# Changing an antibody against a bacterial nuclear transport factor 2 family protein

The target is a bacterial nuclear transport factor 2 family protein, with this sequence: MILRDWVNSLFAAIDRQDAAAFAAFLAEDARFAFGNLPAVAGRDAIREFVAGFFASIRAVSHSVPDAWQSGDALTCRGEVTYTRHDGSTLTVPFANVLLMAGDRVRDYRIYADTSALYAAQ

The starting antibody Fv, numbered sequentially along each chain, is: VH: EVKLVESGGGLVQPGGSLRLACATSGFTFGGYLSSWVRQPPGKALEWLGFIRNKNNDETTEYSASVKGRFTISRDNSQSSLYLQMNTLRAEDSATYYCARRVWLGMQYVEYWGQGTLVTVSA VL: DIVMTQSPSSLAVSAGEKVTMNCKSSQSLSPSEEEVQYLAWYQQKPGQSPKLLIYWALFRASGVPDRFTGSGSGTDFALTISSVQAEDLAVYYCKQSYKGSTFGGGTKLEIK

The predicted pose of the binder on its target:
């Protein structure tokens, strides 16, 4: 599977808010880190975490124009748009660094500043 | 404003059954985990069990003290959580709370009801 | 089952003092010290429902004043109130959510 097709499949699962399909990209012992949060460890725990996040928003959409792979490291970047339950949106830049173990992601790291998504008050 | 309201508490005899309900009012973003917790008068909080959301197949876990006697269920069409309590004992007398942990962006928020009193007495 | 032990069972302090209360679990609440620690702290004021203060050992819930600080990892956790105020009169509970859930026995805080 070529890199672009793989990246498109990953973000298609995310953008339809399919936590189970997203988790299927992960190794059983994967780690998932969003921004400054501590890593969530294990495929099942990551599925639960991601399902919780998906429930907090109405929709998510990624634009991922750039992706690279060097050895086991896959990097991609673009913009993500979140639609809140009230219909308003937030668009921020993002980057992912993914460390692969075979055809599964072992370490899924997201660099994005979503502090404005649900700011206090 | 999000509110959780428990109902169905009351007086029941030992060996009896009771069904508690927890209704959500106000705007919600959908639940992640829904839990039942009880507190006997003057005593510590005791977790009873939780039910996961539909995306996690609504699986349940229970404390050893109630496993086999209590059943947690939910009705997503009515945003309701239930606790079916069977084979009640005097030590089940407590205020029963529902709680809902919700992911709000990158933070957890927890909503708690005001509690409903269950008294198990001959 | 994971047993949660809180200490002290009660304490009384003057307003403005720093308070630390402890929570110990019978098992680690995480696969490692650098991963999510499944420990929460709750405040229950007299006559009220519990309120979440701290989740994942370290993170304040929305609306919680910054005088409340969680710390610790593995099996040893603490809640610190940097300058106690009159409205902090409550019982404080820790709870693990790593395997099922278990509350500790609580620490009652009184203001002299």
């Amino acid at each position: 599977m070529i890199l672009r097709d793989w990246v498109n499949s990953l973000f298609a699962a995310i953008d339809r808010q399919d936590a189970a399909a997203f988790a299927a990209f992960l190794a059983e012992d994967a780690r998932f880190a969003f921004g400054n949060l501590p890593a969530v460890a294990g495929r099942d725990a990551i599925r639960e975490f991601v399902a919780g996040f998906f429930a907090s928003i109405r929709a998510v959409s990624h634009s991922v124009p750039d992706a690279w792979q060097s050895g086991d490291a896959l990097t991609c970047r673009g913009e993500v748009t979140y639609t809140r339950h009230d219909g308003s949106t937030l668009t921020v830049p993002f980057a992912n660094v993914l460390l692969m173990a075979g055809d599964r992601v072992r370490d899924y790291r997201i660099y994005a500043d979503t502090s404005a998504l649900y700011a206090a008050q | 404003e999000v509110k959780l309201v428990e109902s169905g508490g009351g007086l029941v005899q030992p060996g009896g059954s009771l069904r508690l309900a927890c209704a959500t009012s106000g705007f919600t973003f959908g639940g992640y985990l829904s839990s039942w917790v009880r507190q006997p008068p003057g005593k510590a909080l005791e977790w009873l069990g939780f039910i996961r959301n539909k995306n996690n197949d609504e699986t349940t876990e229970y404390s050893a003290s109630v496993k086999g006697r209590f059943t947690i269920s939910r009705d997503n069409s009515q945003s309701s959580l239930y606790l079916q309590m069977n084979t009640l004992r005097a030590e089940d007398s407590a205020t029963y709370y529902c709680a809902r942990r919700v992911w709000l962006g990158m933070q957890y928020v927890e909503y708690w009801g005001q509690g409903t009193l269950v008294t198990v007495s001959a | 089952d994971i047993v949660m032990t809180q200490s002290p069972s009660s304490l009384a302090v003057s307003a403005g003092e720093k308070v630390t209360m402890n929570c110990k679990s019978s098992q680690s609440l995480s696969p490692s010290e650098e991963e999510v620690q499944y420990l929460a702290w709750y405040q229950q004021k007299p006559g009220q429902s519990p309120k979440l203060l701290i989740y994942w050992a370290l993170f304040r819930a929305s609306g919680v004043p910054d005088r409340f600080t969680g710390s610790g990892s593995g099996t040893d956790f603490a809640l610190t109130i940097s300058s106690v105020q009159a409205e902090d009169l409550a019982v404080y509970y820790c709870k693990q959510s790593y395997k099922g859930s278990t509350f500790g026995g609580g620490t009652k805080l009184e203001i002299k």

Every structure here is modeled, and every verdict on binding is a prediction from the modeled interface rather than a measurement.

## Step 1: VH Asn53Val and VL Glu34Phe

We begin with VH Asn53Val and VL Glu34Phe, which give a much poorer predicted binder. VH Asn53, in CDR-H2, has no steady contact, while VL Glu34, in CDR-L1, only grazes target Arg31, Pro38 and Ala39. The variant cannot be placed confidently, so contacts offer no explanation. The start remains our working design.

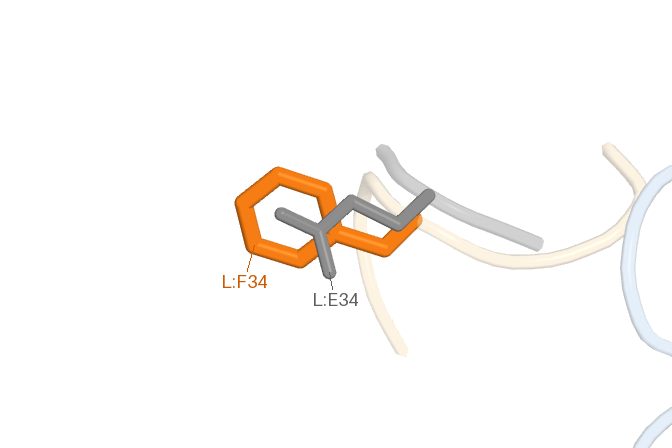
VL Glu34Phe, with no target residue close enough to draw; close-ups show old side chains gray, new ones orange and target residues blue. Throughout, dashed lines are the polar contacts of just the one model drawn; only those that persist from model to model count as bonds in the text.

## Step 2: VL Glu34Asp and Glu35Val

With VL Glu34Asp and Glu35Val, the antibody is more likely to bind, by the model. The salt bridge to target Arg31, on a strand, passes from VL Glu35 to the shorter VL Asp34. VL Val35 still packs against target Ala39 and Ala41 and also rests on Arg31, which gains a hydrogen bond from VL Ser32. VH Phe27 loses target His85, but surrounding the arginine plausibly outweighs that. We keep both changes.

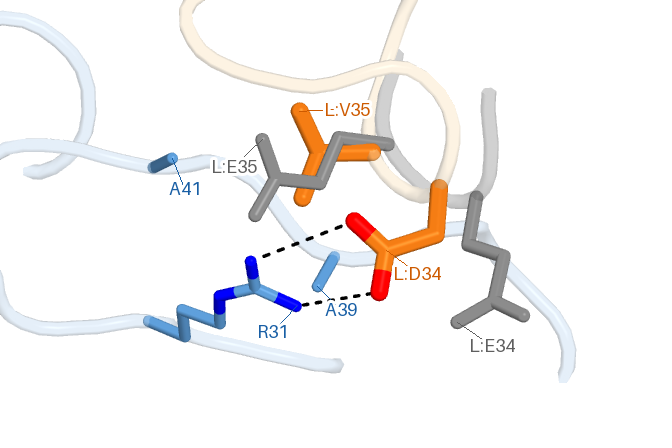
VL Glu35Val and Glu34Asp with target Arg31, Ala39 and Ala41.

## Step 3: VH Gly31Thr and VL Asp34Trp

Next come VH Gly31Thr and VL Asp34Trp, and the predicted binder is far poorer. VH Gly31, in CDR-H1, merely brushes target Ala55, whereas VL Asp34 pairs with target Arg31. No reliable pose emerges. Tryptophan cannot supply that salt bridge, though the threonine may also contribute. Neither stays.

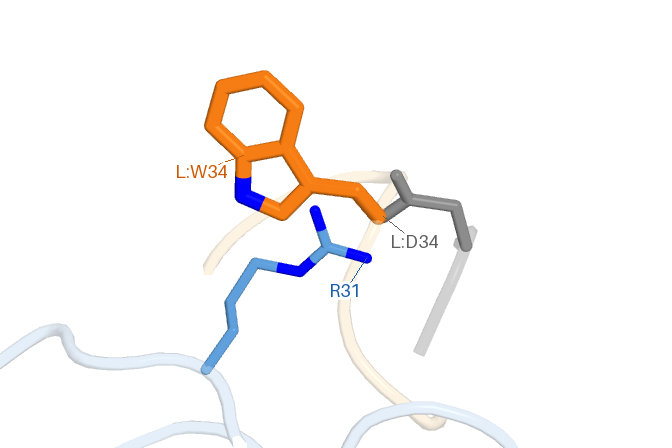
VL Asp34Trp with target Arg31.

## Step 4: VH Thr28Asn and VL Ser32Trp

VH Thr28Asn with VL Ser32Trp makes binding less likely, by the model. VH position 28 has no steady contact either way. VL Trp32 trades serine's hydrogen bond to target Arg31 for packing against Arg31 and Ala41. VL Val35 loses target Arg31 and VL Trp56 loses target Leu37, and new CDR-H2 contacts apparently fail to compensate. The working design stands.

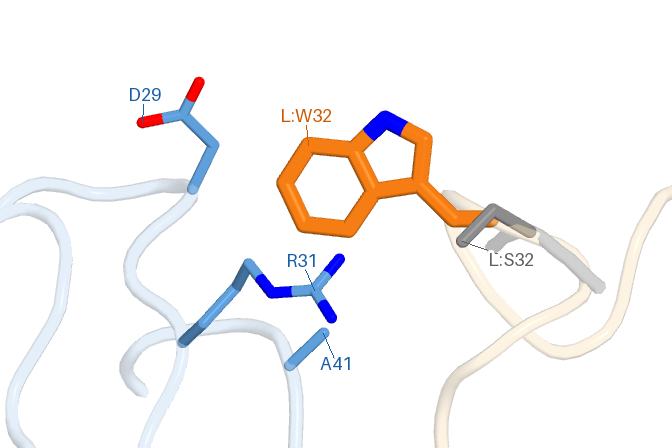
VL Ser32Trp with target Asp29, Arg31 and Ala41.

## Step 5: VH Phe29Tyr and VL Ser32Val

Pairing VH Phe29Tyr with VL Ser32Val yields a poorer predicted binder. VH Tyr29 keeps target His85 and adds Ser56. But VL Val32 has no hydroxyl, and target Arg31 loses its hydrogen bond, its salt bridge and its packing with VL Val35. Together with step 4, this suggests that the small polar serine helps organize these contacts. We discard the pair.

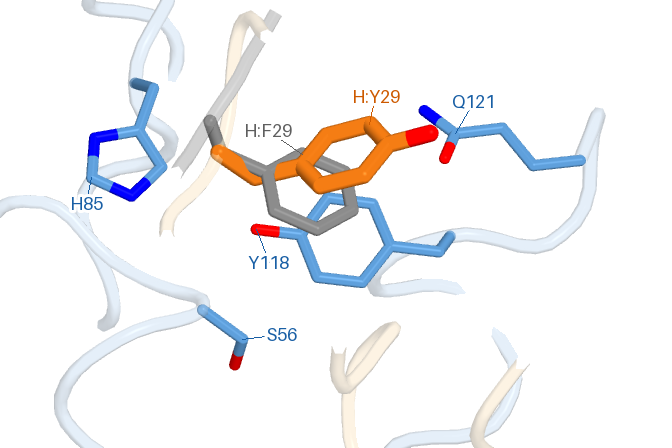
VH Phe29Tyr with target Ser56, His85, Tyr118 and Gln121.

## Step 6: VH Gly105Val and VL Asp34Tyr

Now take VH Gly105Val and VL Asp34Tyr: the model finds binding much less likely. VH Gly105, in CDR-H3, lightly touches target Tyr118, and VL Asp34 supplies the charge facing target Arg31. The variant has no trustworthy pose, so lost charge and a crowded loop both remain possible causes. We keep neither.

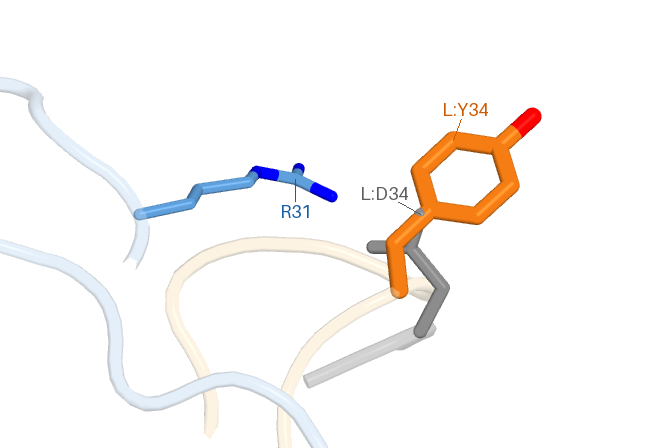
VL Asp34Tyr with target Arg31, the variant laid onto the earlier design's pose.

## Step 7: VH Asn55Gln and Asn56Leu

VH Asn55Gln and Asn56Leu, in CDR-H2, produce a better predicted binder. VH Asn55 only skims target Ala51 and Ala55; the longer glutamine hydrogen-bonds to the backbone of target Gln17, while its own backbone bonds to Arg47. VH Leu56 extends asparagine's packing on target Glu48 to Arg47 and Ala51. Extra reach and nonpolar surface seem to suit this helix, and both changes join the working design.

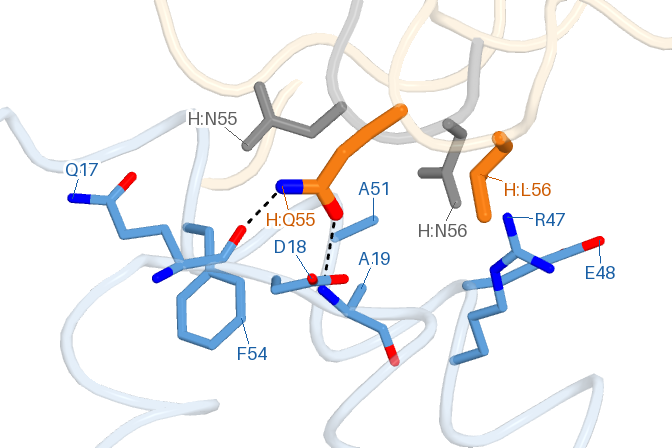
VH Asn55Gln and Asn56Leu with target residues including Gln17, Arg47, Glu48 and Ala51.

## Step 8: VH Leu104Ile and Met106Leu, VL Ser30Gly and Phe59Met

Combining VH Leu104Ile and Met106Leu with VL Ser30Gly and Phe59Met makes binding more likely, by the model. VH Ile104 keeps leucine's contact with target Tyr118. VH Leu106 packs on target Phe34 and Leu37, as methionine does, and adds Phe53, perhaps filling this hydrophobic patch better. VL position 30 has no steady contact either way, and VL Met59, in CDR-L2, loosens the packing on target Pro38. No change can be credited alone, and all four carry forward.

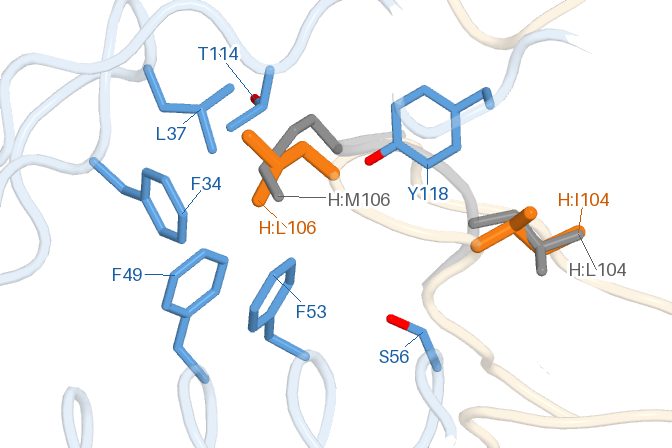
VH Met106Leu and Leu104Ile with target residues including Phe34, Leu37, Phe53 and Tyr118.

## Step 9: VH Phe29Leu and VL Val36Asp

From VH Phe29Leu and VL Val36Asp we get a much poorer predicted binder. VH Phe29 packs on target His85. VL Val36 lies against the target loop at Pro38 and Val40, bonding backbone to backbone with Ala39. The variant finds no convincing pose. A charge against that nonpolar loop is plausibly costly, though losing the ring may matter too. Both are dropped.

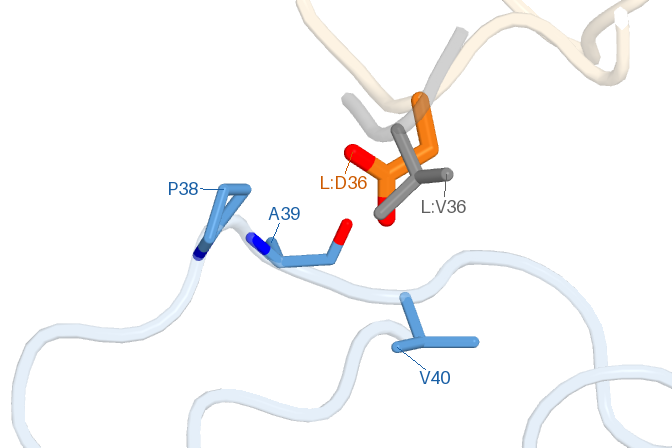
VL Val36Asp with target Pro38, Ala39 and Val40.

## Step 10: VH Tyr32Phe and VL Val35Ile

VH Tyr32Phe and VL Val35Ile leave the antibody far less likely to bind, by the model. VH Phe32 keeps target Gly52 but loses Glu48. VL Ile35 keeps target Ala39 and Ala41 but loses Arg31, and VL Trp56 slips off target Leu37. Isoleucine may fit less well, but these modest losses hardly explain so large a drop. The working design is unchanged.

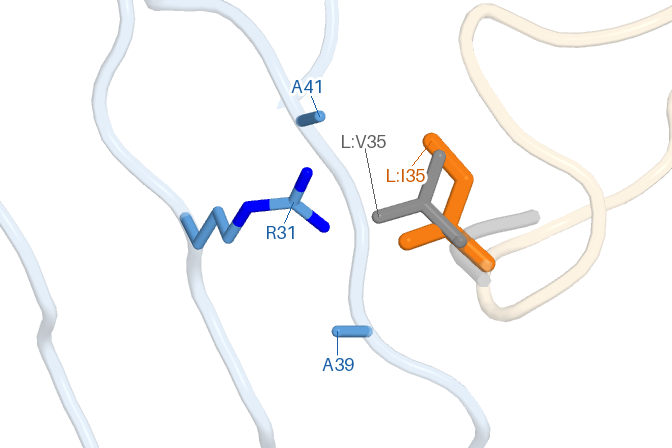
VL Val35Ile with target Arg31, Ala39 and Ala41.

## Step 11: VH Tyr32Asp and VL Leu58Ile

With VH Tyr32Asp and VL Leu58Ile, we have a better predicted binder. VH Asp32 gives up tyrosine's packing on target Glu48 and Gly52, and VH Asp57 loses a salt bridge to target Arg47. VL position 58 has no steady contact before or after. The contacts do not explain the gain, but the tyrosine appears dispensable. We keep both changes.

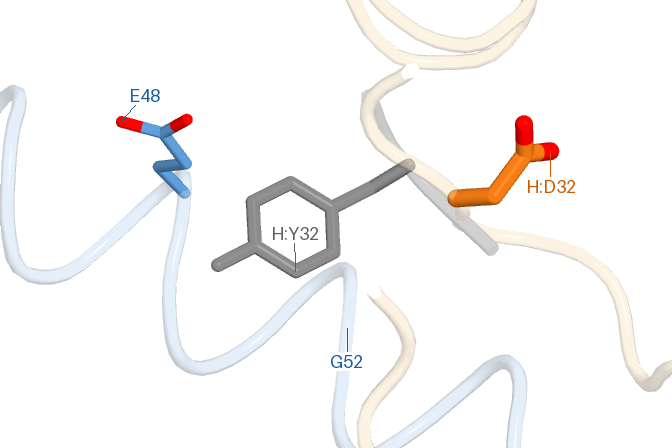
VH Tyr32Asp with target Glu48 and Gly52.

## Step 12: VH Phe29Met, Leu56Ala and Gly105Glu, VL Tyr38Leu

Together, VH Phe29Met, Leu56Ala and Gly105Glu and VL Tyr38Leu make a far poorer predicted binder. VH Met29 retains target His85 but loses Ser56 and Tyr118, and VH Ala56 loses target Glu48. VH Glu105 packs on target Tyr118 but lacks glycine's backbone hydrogen bond to Ser56. VL position 38 stays marginal. Elsewhere, VH Ile104 loses target Tyr118, VH Leu106 loses target Phe34, and VH Arg52 approaches the like-charged target Arg47. The damage looks distributed, and nothing carries forward.

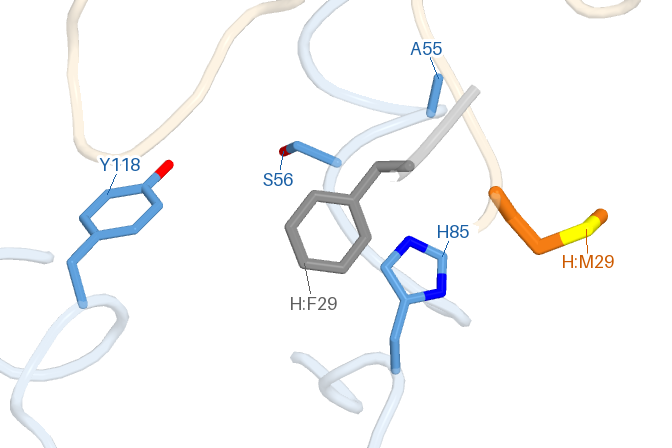
VH Phe29Met with target Ala55, Ser56, His85 and Tyr118.

## Step 13: VL Asp34Tyr and Tyr38Phe

The model rates binding much less likely with VL Asp34Tyr and Tyr38Phe. VL Phe38 turns a glancing contact with target Ala45 into packing. However, VL Tyr34 only grazes target Arg31, and VH Ile104 loses target Tyr118. The missing salt bridge is a likely cost, and we set the pair aside.

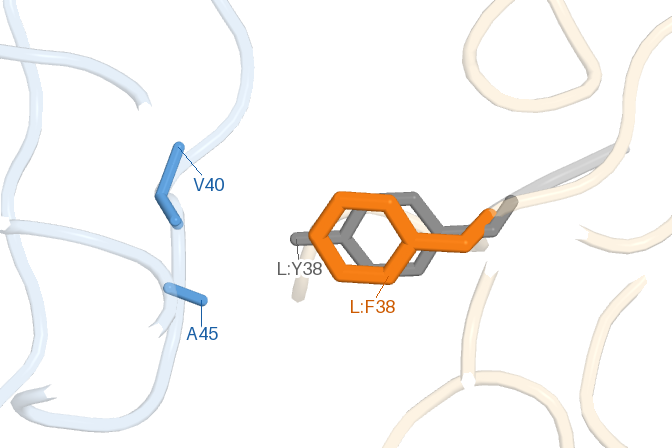
VL Tyr38Phe with target Val40 and Ala45.

## Step 14: VH Gly105Ser and VL Asp34Tyr

VH Gly105Ser with VL Asp34Tyr gives a much poorer predicted binder. Again the salt bridge to target Arg31 disappears. VH Ser105 packs on target Tyr118 but loses the backbone bond to Ser56, while VH Ile104 and Leu106 lose target Tyr118 and Leu37, respectively. New CDR-H2 contacts seem insufficient to compensate, and neither change stays.

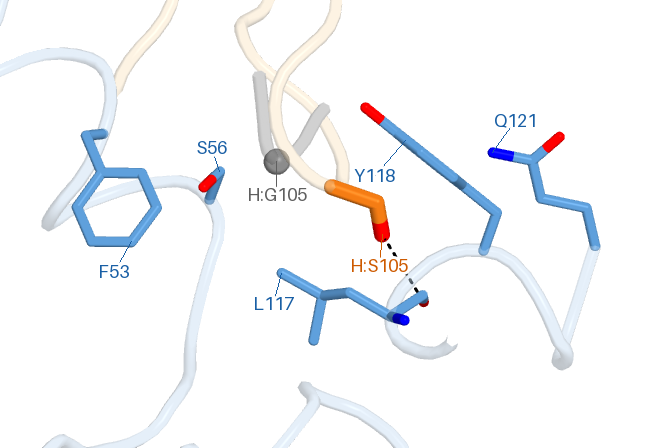
VH Gly105Ser with target Phe53, Ser56, Leu117, Tyr118 and Gln121.

## What this target wants

The best design is the working design from step 11, a far better predicted binder than the start, with a confidently modeled interface: VH: EVKLVESGGGLVQPGGSLRLACATSGFTFGGDLSSWVRQPPGKALEWLGFIRNKQLDETTEYSASVKGRFTISRDNSQSSLYLQMNTLRAEDSATYYCARRVWIGLQYVEYWGQGTLVTVSA VL: DIVMTQSPSSLAVSAGEKVTMNCKSSQSLGPSEDVVQYLAWYQQKPGQSPKLLIYWAIMRASGVPDRFTGSGSGTDFALTISSVQAEDLAVYYCKQSYKGSTFGGGTKLEIK

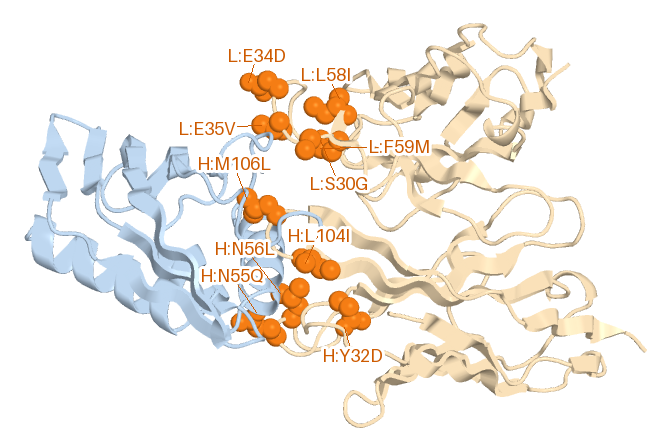
The final complex, with the target pale blue, the binder pale orange and side chains that differ from the start as orange spheres.

The predictions favor surrounding target Arg31 with a short acid at VL 34, a small hydroxyl at VL 32 and a compact valine at VL 35. Along the target loop from Leu37 to Ala41, they favor nonpolar packing from VL Val36 and Trp56.

In CDR-H3, the favored design sets VH Trp103 against target Phe49 and Gly52, VH Ile104 against Tyr118, and VH Leu106 against Phe34, Leu37 and Phe53. VH Gly105 offers its backbone to target Ser56. On the flanks, the aromatic VH Phe29 meets target His85, the long polar VH Gln55 reaches the backbone of target Gln17, and the nonpolar VH Leu56 rests on target Glu48.

The predictions disfavor aromatics at VL 34, larger nonpolar residues at VL 32, an acid at VL 36 and replacing VH Gly105. Each came with other changes, so these are patterns rather than isolated effects, the most consistent being to keep the acid facing target Arg31.